Target, mAFB alternative from Neisseria: MSLTVDGEMAGGNRPPKSITSNSKADASTQPSLQAQLIGEQISSGHAYNKHVIRQQEFTDLNINSPADFARHIENIVSHPTNMKELPRGRTAYWDDKTGTIVIRDKNSDDGGTAFRPTSGKKYYDDL

Starting design, a 91-residue minibinder: MSKEELLEYIEKAFKAKDGHSIVAFSLFSKHYVEKMSLKELEELLRNVKELEKEADRIEDEEEKKFMKDFLKDVREYVEERIEKLKKEAAQ

A model of the two together, with the target as the first chain:
Amino acid sequence: MSLTVDGEMAGGNRPPKSITSNSKADASTQPSLQAQLIGEQISSGHAYNKHVIRQQEFTDLNINSPADFARHIENIVSHPTNMKELPRGRTAYWDDKTGTIVIRDKNSDDGGTAFRPTSGKKYYDDL
Amino acid sequence: MSKEELLEYIEKAFKAKDGHSIVAFSLFSKHYVEKMSLKELEELLRNVKELEKEADRIEDEEEKKFMKDFLKDVREYVEERIEKLKKEAAQ
């Protein structure tokens, strides 16, 4: 079976049919991978401690770990209700469903922030 | 924009409940910097550089970081816009 043995080195992946386990080039996931990396970067930075732990902004969404927060951010970046560009190459993503804003900042030490503004969508619209 | 006006803007933004320096900079850029003439940008740049020196005297570490981050963003963006406007005006 050439499917598994050829494809890898066990670093494998889950390629479909042509099939390989080493799909460094899962091109269909390139945007998804970017969103995943954004979520992981932001959730491992200051935003988790500030907005999830200290400010308790996400308890109703059952976000209880950095991994939960990373997935939440990834989902928003992948499927935002709205998004817009900000000065200096930053991007804001808005999610109506949860009232969450994600701001990606490639220039910051931890990639940006994510939080639920008190003024809701008006905060995003005013940006 | 005077140094005093700029400082007041920064202090209000820092005290805002949902304030982040990234957000404050984005709003400031959109509402002020992007509408400024070359002369206004040059004045702002001088005032930004002066406030950057004064920021080192702030005792509160969170406020200091907010102000330094905001001022760095403004300085770099203003420098880029000045350079662009000067190139557009050249010959």

The site combines a hydrophobic patch (target Phe115, Pro117, Tyr123 and Leu127) with a positively charged stretch (target Arg88 and Arg90, next to Pro87). The binder meets it with the loop carrying Asp18 and His20, the second helix that follows, and one face of its fourth helix. Residues belong to the binder unless marked as the target's.

All structures here are predicted, and every outcome is computed from them rather than measured. Each design is compared with the best design so far, initially the starting sequence.

Problem: What does Ile22→Asp do at the start of the second helix?

Solution: It is predicted to diminish binding sharply. Ile22 lies against target Arg90, and with aspartate the binder has no reliable placement. An acid beside an arginine sounds attractive, but this spot probably needs nonpolar packing more than charge.

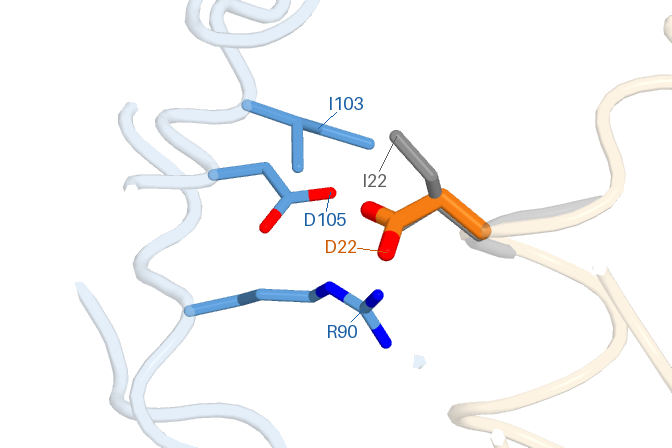
Ile22→Asp overlaid on the earlier pose near target Arg90, Ile103 and Asp105, with the old side chain gray, the new one orange and target residues blue. Each close-up shows one of several predicted models, with close polar atoms joined by dashes; the text follows the consensus of the predictions, so the two can differ.

Problem: How do Asp18→Ile, His20→Thr and Asp73→Glu fare together?

Solution: The combination is computed to be very unfavorable, and its pose is uncertain. Asp18 normally hydrogen-bonds to target Thr118, His20 hydrogen-bonds to target His51, and Asp73 forms salt bridges with target Arg88 and Arg90. Isoleucine's side chain cannot hydrogen-bond, making it a suspect, though the three effects cannot be separated.

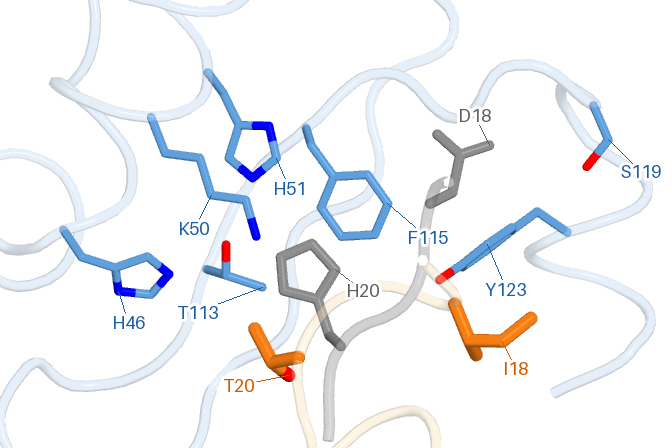
Asp18→Ile and His20→Thr overlaid on the earlier pose near target His51, Phe115 and Tyr123.

Problem: What about His20→Ser, Ser21→Pro and Asp73→Glu?

Solution: This set is predicted to be neutral and is not kept. Ser20 only grazes the target, giving up histidine's hydrogen bond and its packing on target His51, Thr113 and Phe115. Glu73 preserves both salt bridges, and Pro21, like the serine, makes no lasting contact. New packing elsewhere, including Val23 on target Phe115, may offset the losses.

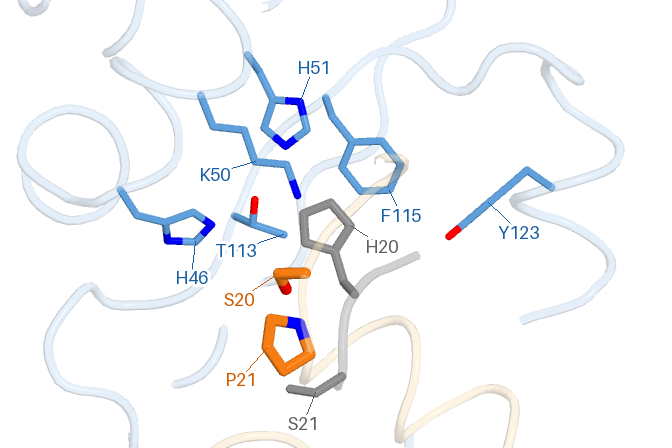
His20→Ser and Ser21→Pro near target His46, Lys50, His51 and Thr113.

Problem: What happens with Ile22→Leu, Ser26→Lys and Glu34→Arg?

Solution: The design badly underperforms in silico, with no dependable bound arrangement. Leucine reshapes the side chain resting on target Arg90, while Ser26 and Glu34 originally just brush the region around target Pro87. Altered packing or added positive charge near the target's arginines could be responsible.

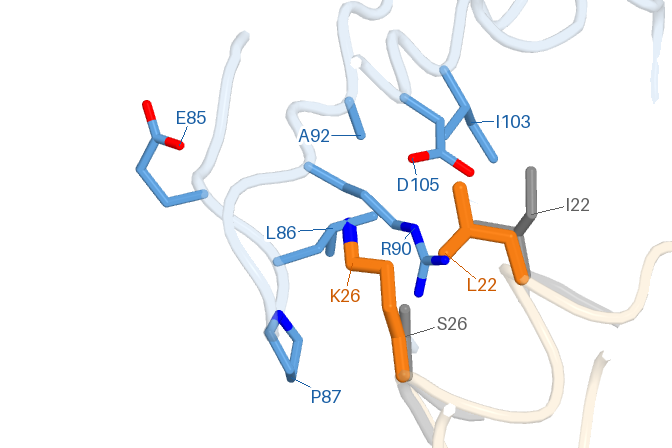
Ile22→Leu and Ser26→Lys overlaid on the earlier pose near target Leu86, Pro87 and Arg90.

Problem: How does the binder respond to Lys17→Val, Leu27→Phe and Glu76→Arg?

Solution: These mutations are expected to hurt greatly, and the docking becomes unreliable. Lys17 has only a glancing contact with target Thr118, but Leu27 packs on target Leu127 and Glu76 pairs with target Arg88. Both the charge reversal and the bulkier ring are plausible causes.

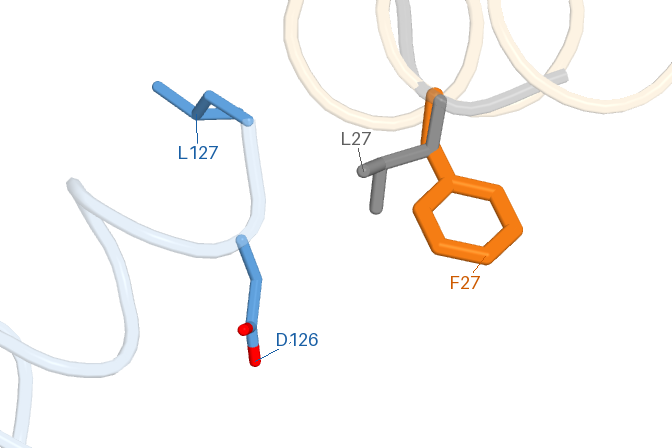
Leu27→Phe overlaid on the earlier pose near target Asp126 and Leu127.

Problem: What comes of Asp18→Asn, Glu34→Asp and Glu76→Asp?

Solution: Conservative as they look, they are predicted to be strongly deleterious, leaving no trustworthy pose. Asparagine removes the charge from the residue bonded to target Thr118, and Asp76 has less reach toward target Arg88. Glu34 is peripheral, so the other two seem likelier causes.

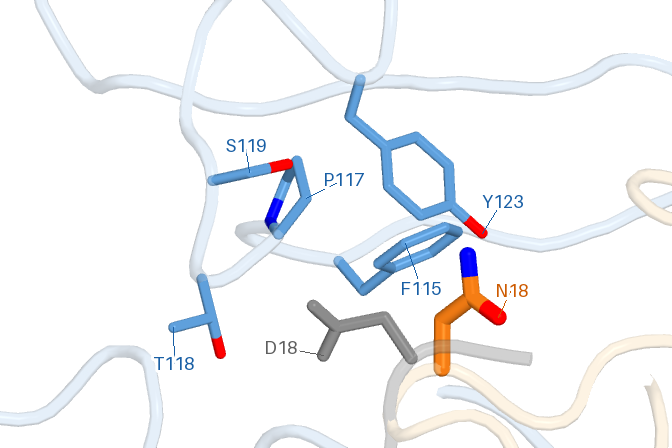
Asp18→Asn overlaid on the earlier pose near target Pro117, Thr118 and Tyr123.

Problem: What is the effect of Gly19→Glu, Asp73→Ala and Glu76→Leu?

Solution: They are computed to be highly unfavorable, and the binder cannot be placed with confidence. Alanine and leucine cannot make the salt bridges that the two acids form with the target's arginines. Replacing Gly19, at the fringe of target Lys50, may also strain the loop.

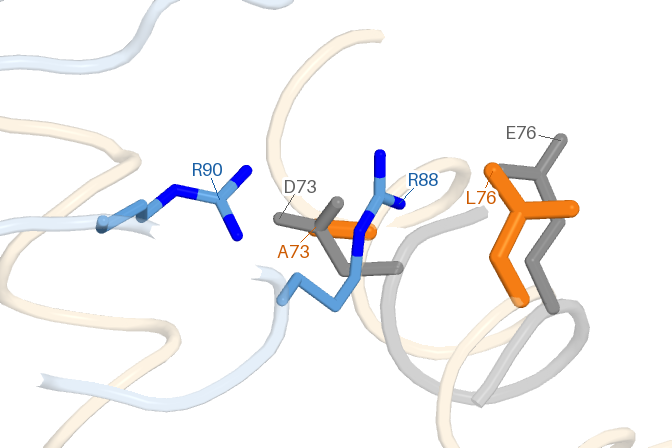
Asp73→Ala and Glu76→Leu with target Arg88 and Arg90.

Problem: What does Arg81→Lys do in the fourth helix?

Solution: It is expected to help, and this becomes the best design so far. Neither side chain holds a steady contact with the target. Asp73 now packs against target Arg88 as well as pairing with its charge, so the benefit is presumably indirect.

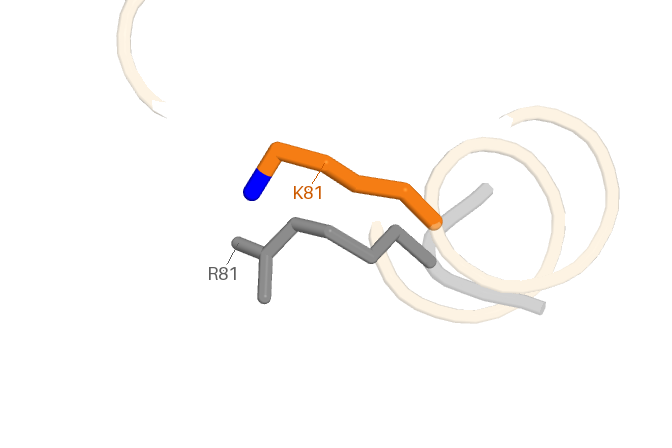
Arg81→Lys, with no target residue close enough to draw.

Problem: With Lys81 in place, how does Phe25→Leu fare?

Solution: It is predicted to diminish binding markedly. The phenylalanine ring packs on target Pro87 and Arg88, and the leucine variant finds no convincing pose. A smaller side chain may offer too little support in this particular sequence, though the contacts cannot establish that.

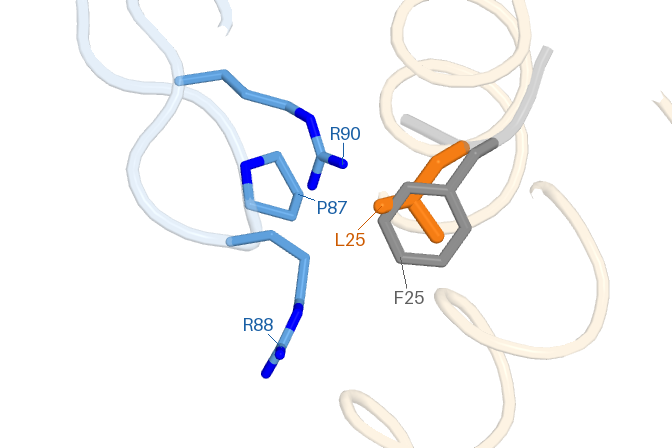
Phe25→Leu with target Pro87, Arg88 and Arg90.

Problem: What follows from Glu34→Asp, Glu62→Ala and Glu76→Arg?

Solution: The trio underperforms in silico by a wide margin, and its placement is again doubtful. Glu34 has no stable contact here, and Glu62 only skims target Arg54. Suspicion falls mainly on Arg76, which swaps a salt bridge to target Arg88 for likely repulsion.

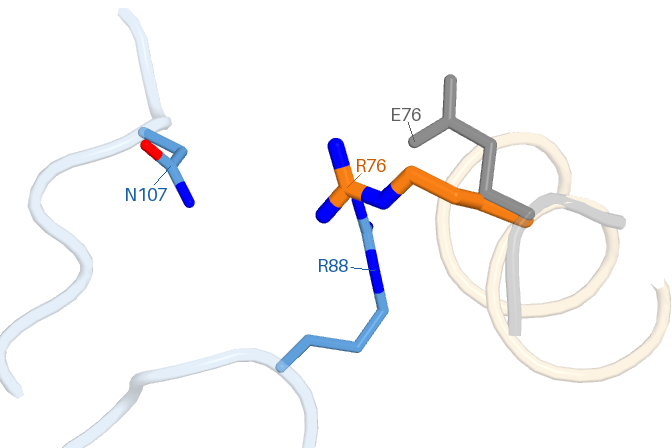
Glu76→Arg overlaid on the earlier pose near target Arg88 and Asn107.

Problem: What does Ser21→Pro do as the only new mutation?

Solution: It is predicted to boost binding greatly and is carried forward with Lys81. Position 21 still makes no steady contact, but Lys17 now packs on target Thr118. Proline often suits the first turn of a helix, and here it may steady the neighboring loop. In the earlier neutral design, its companion mutations may have masked that benefit.

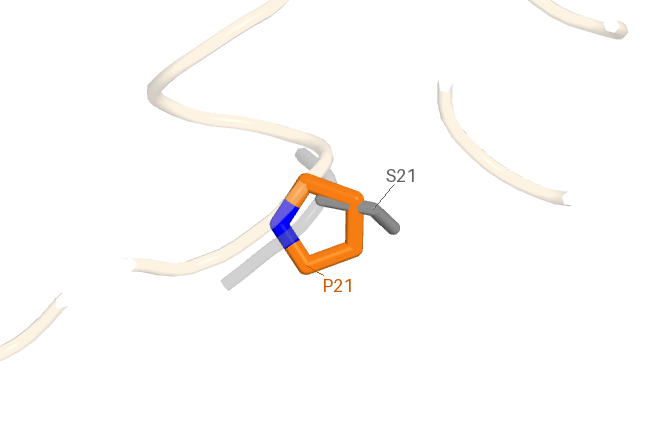
Ser21→Pro, with no target residue within drawing range.

Problem: How do Asp18→Gln, Glu62→Asp and Asp73→Val play out?

Solution: They are expected to hurt severely, with no credible pose remaining. Valine cannot replace Asp73's salt bridges, glutamine changes both length and charge beside target Thr118, and Asp62 shortens a side chain that now pairs with target Arg54. Any of these could contribute.

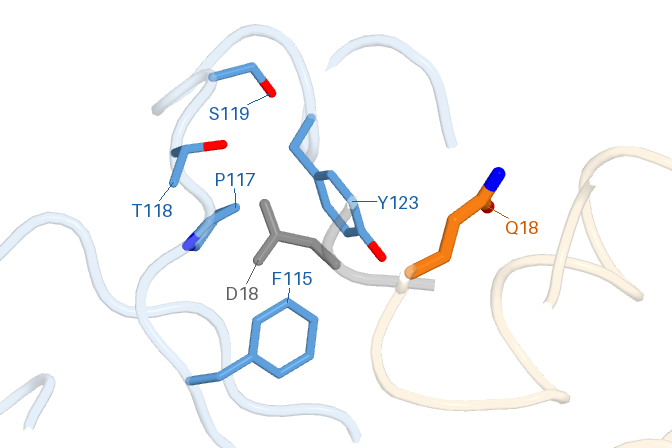
Asp18→Gln overlaid on the earlier pose near target Pro117, Thr118 and Tyr123.

Problem: What happens when Phe14→Ile, Phe25→Leu and Ile58→Met come together?

Solution: The set is predicted to be beneficial, and all three join the best design so far. Leu25 packs on target Pro87 and Arg88 as phenylalanine did, while positions 14 and 58 have no persistent target contact before or after. Lys72 no longer sits near the like charge of target Arg88, although Asp73's packing there and Glu62's salt bridge also disappear.

No single mutation can take the credit. Since Phe25→Leu fared poorly before, its effect evidently depends on the surrounding sequence, which now includes Pro21, Ile14 and Met58.

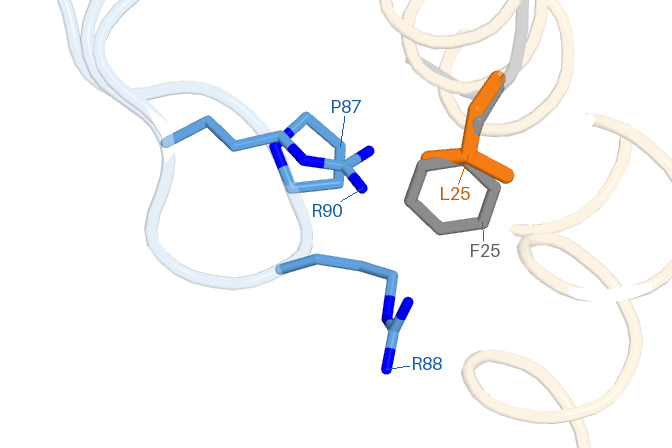
Phe25→Leu beside target Pro87, Arg88 and Arg90.

Problem: What does Glu76→Lys do by itself?

Solution: It is computed to be strongly unfavorable. Lysine still packs on target Arg88, but the salt bridge gives way to two neighboring positive charges, and His20 loses its packing on target Thr113. This single change supports the idea that charge reversal also harmed the Arg76 designs.

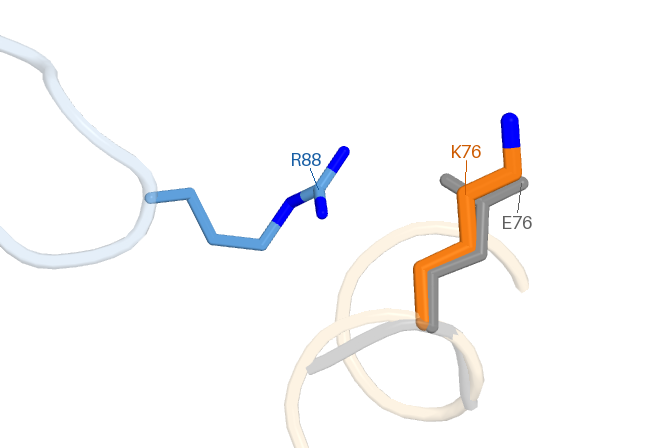
Glu76→Lys beside target Arg88.

Problem: How does His20→Lys fare in the loop?

Solution: It is predicted to be highly deleterious. Histidine nestles among target Lys50, His51, Thr113 and Phe115 and hydrogen-bonds to His51, whereas the lysine variant has no well-defined pose. Since serine was tolerated in another combination, the trouble may be a long, positive side chain near target Lys50, beyond just losing the ring.

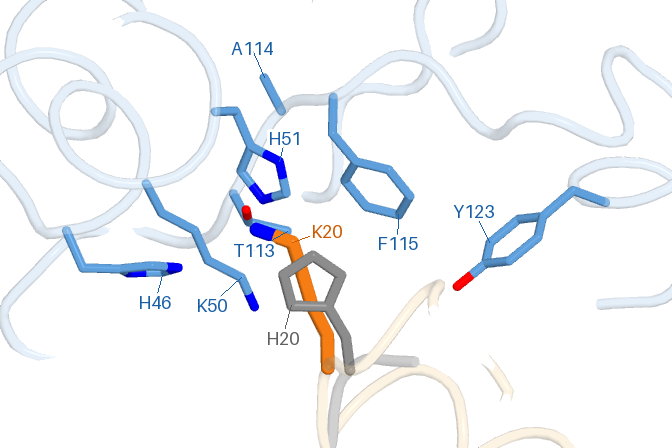
His20→Lys overlaid on the earlier pose near target Lys50, His51, Thr113 and Phe115.

Problem: What is the result of Lys30→Phe in the second helix?

Solution: It is predicted to be neutral, so Lys30 stays. Hydrogen bonds to the backbone of target Asp126 and Leu127 give way to packing on Asp126. The loop also trades contacts: Asp18 lets go of target Pro117 and Thr118, while the backbones of Lys17 and Gly19 bond to target Gln55 and Lys50, respectively. Gains and losses appear to cancel.

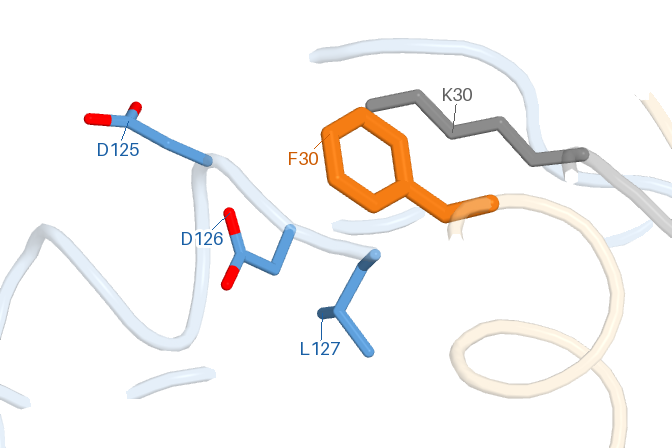
Lys30→Phe near target Asp125, Asp126 and Leu127.

Problem: One helical turn away, what does Leu27→Tyr do?

Solution: It is expected to hurt substantially. Leucine packs on target Leu127, whereas tyrosine merely grazes target Asp126. Leu25 also loses target Pro87, and Lys30 loses its bond to the backbone of target Asp126. The larger ring seems to unseat the helix, consistent with the earlier design containing Phe27.

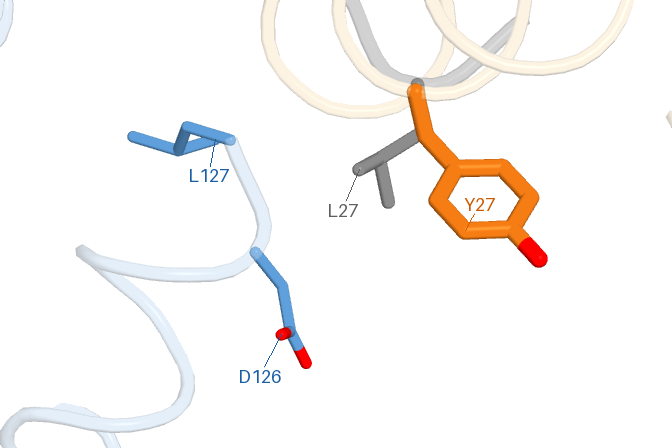
Leu27→Tyr near target Asp126 and Leu127.

Problem: What do Asp18→Glu, Leu25→Asn and Glu62→Ala do together?

Solution: They are predicted to diminish binding steeply, and the pose is unresolved. Glu62 hardly reaches target Arg54 at this point, so the other mutations look more consequential. Glutamate may be too long for Asp18's niche against target Phe115, Pro117 and Tyr123, and asparagine puts a polar group where leucine packs on target Pro87.

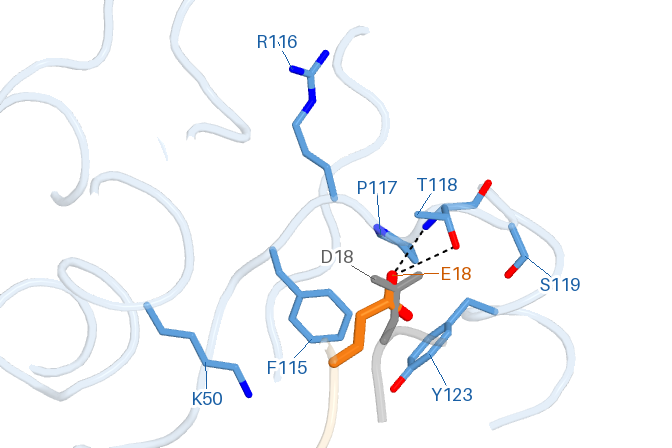
Asp18→Glu near target Phe115, Pro117, Thr118 and Tyr123.

Problem: What is the outcome of Asp18→Arg, Val23→Asn and Leu25→Ser?

Solution: The design underperforms heavily in silico and lacks a reliable docking. Arginine brings bulk and the opposite charge to Asp18's niche. Val23, which rests on target Tyr123 and Leu127, and Leu25, which rests on target Pro87 and Arg88, both turn polar. Each change could plausibly disrupt the interface.

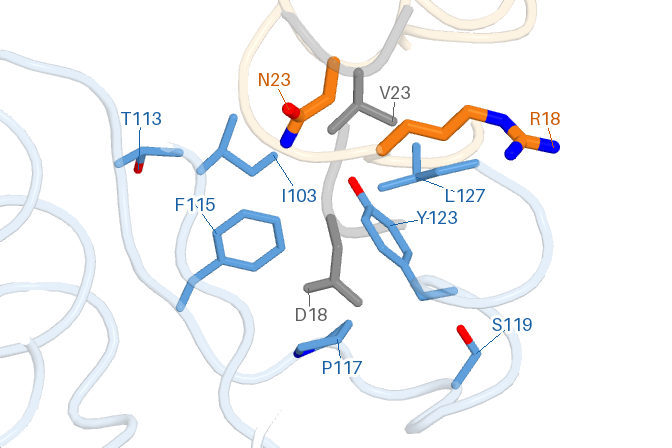
Val23→Asn and Asp18→Arg overlaid on the earlier pose near target Phe115, Pro117, Tyr123 and Leu127.

The overall best design carries Phe14→Ile, Ser21→Pro, Phe25→Leu, Ile58→Met and Arg81→Lys. It far outperforms the start in silico, and its interface is predicted with confidence.

Final sequence: MSKEELLEYIEKAIKAKDGHPIVALSLFSKHYVEKMSLKELEELLRNVKELEKEADRMEDEEEKKFMKDFLKDVREYVEEKIEKLKKEAAQ

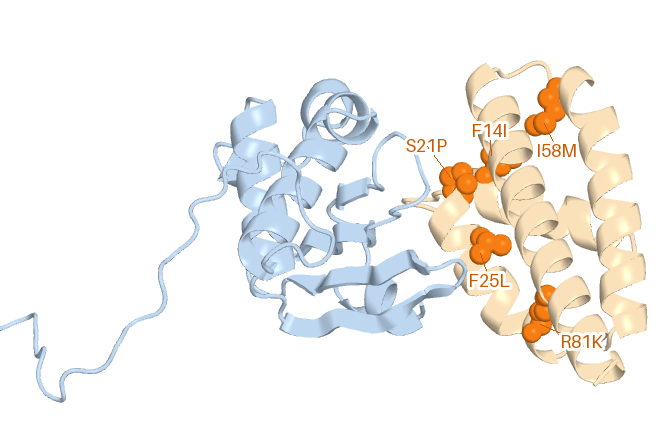
The whole final complex, with the target pale blue, the binder pale orange and the side chains that differ from the start as orange spheres.

The predictions favor a binder that meets target Arg88 and Arg90 with acids. Asp73 pairs with both, while Glu76 and Glu80 pair with Arg88 and Tyr77 packs alongside. In the loop, they favor Asp18 against target Thr118 and Tyr123, although it was only ever replaced alongside other mutations, and His20 against target His51 and Phe115.

Along the second helix, they favor moderately sized hydrophobic side chains: Ile22 on target Arg90 and Ile103, Val23 and Leu27 on target Leu127, and Leu25 or Phe25, depending on context, on target Pro87. Position 30 accommodates either lysine or phenylalanine. Residues without steady target contacts matter too, above all proline at position 21 and also lysine at 81. The changes to avoid, by these predictions, are positive charge at 20 or 76, aspartate at 22, an aromatic ring at 27, and combinations that remove the acid at 73 or make 23 and 25 polar.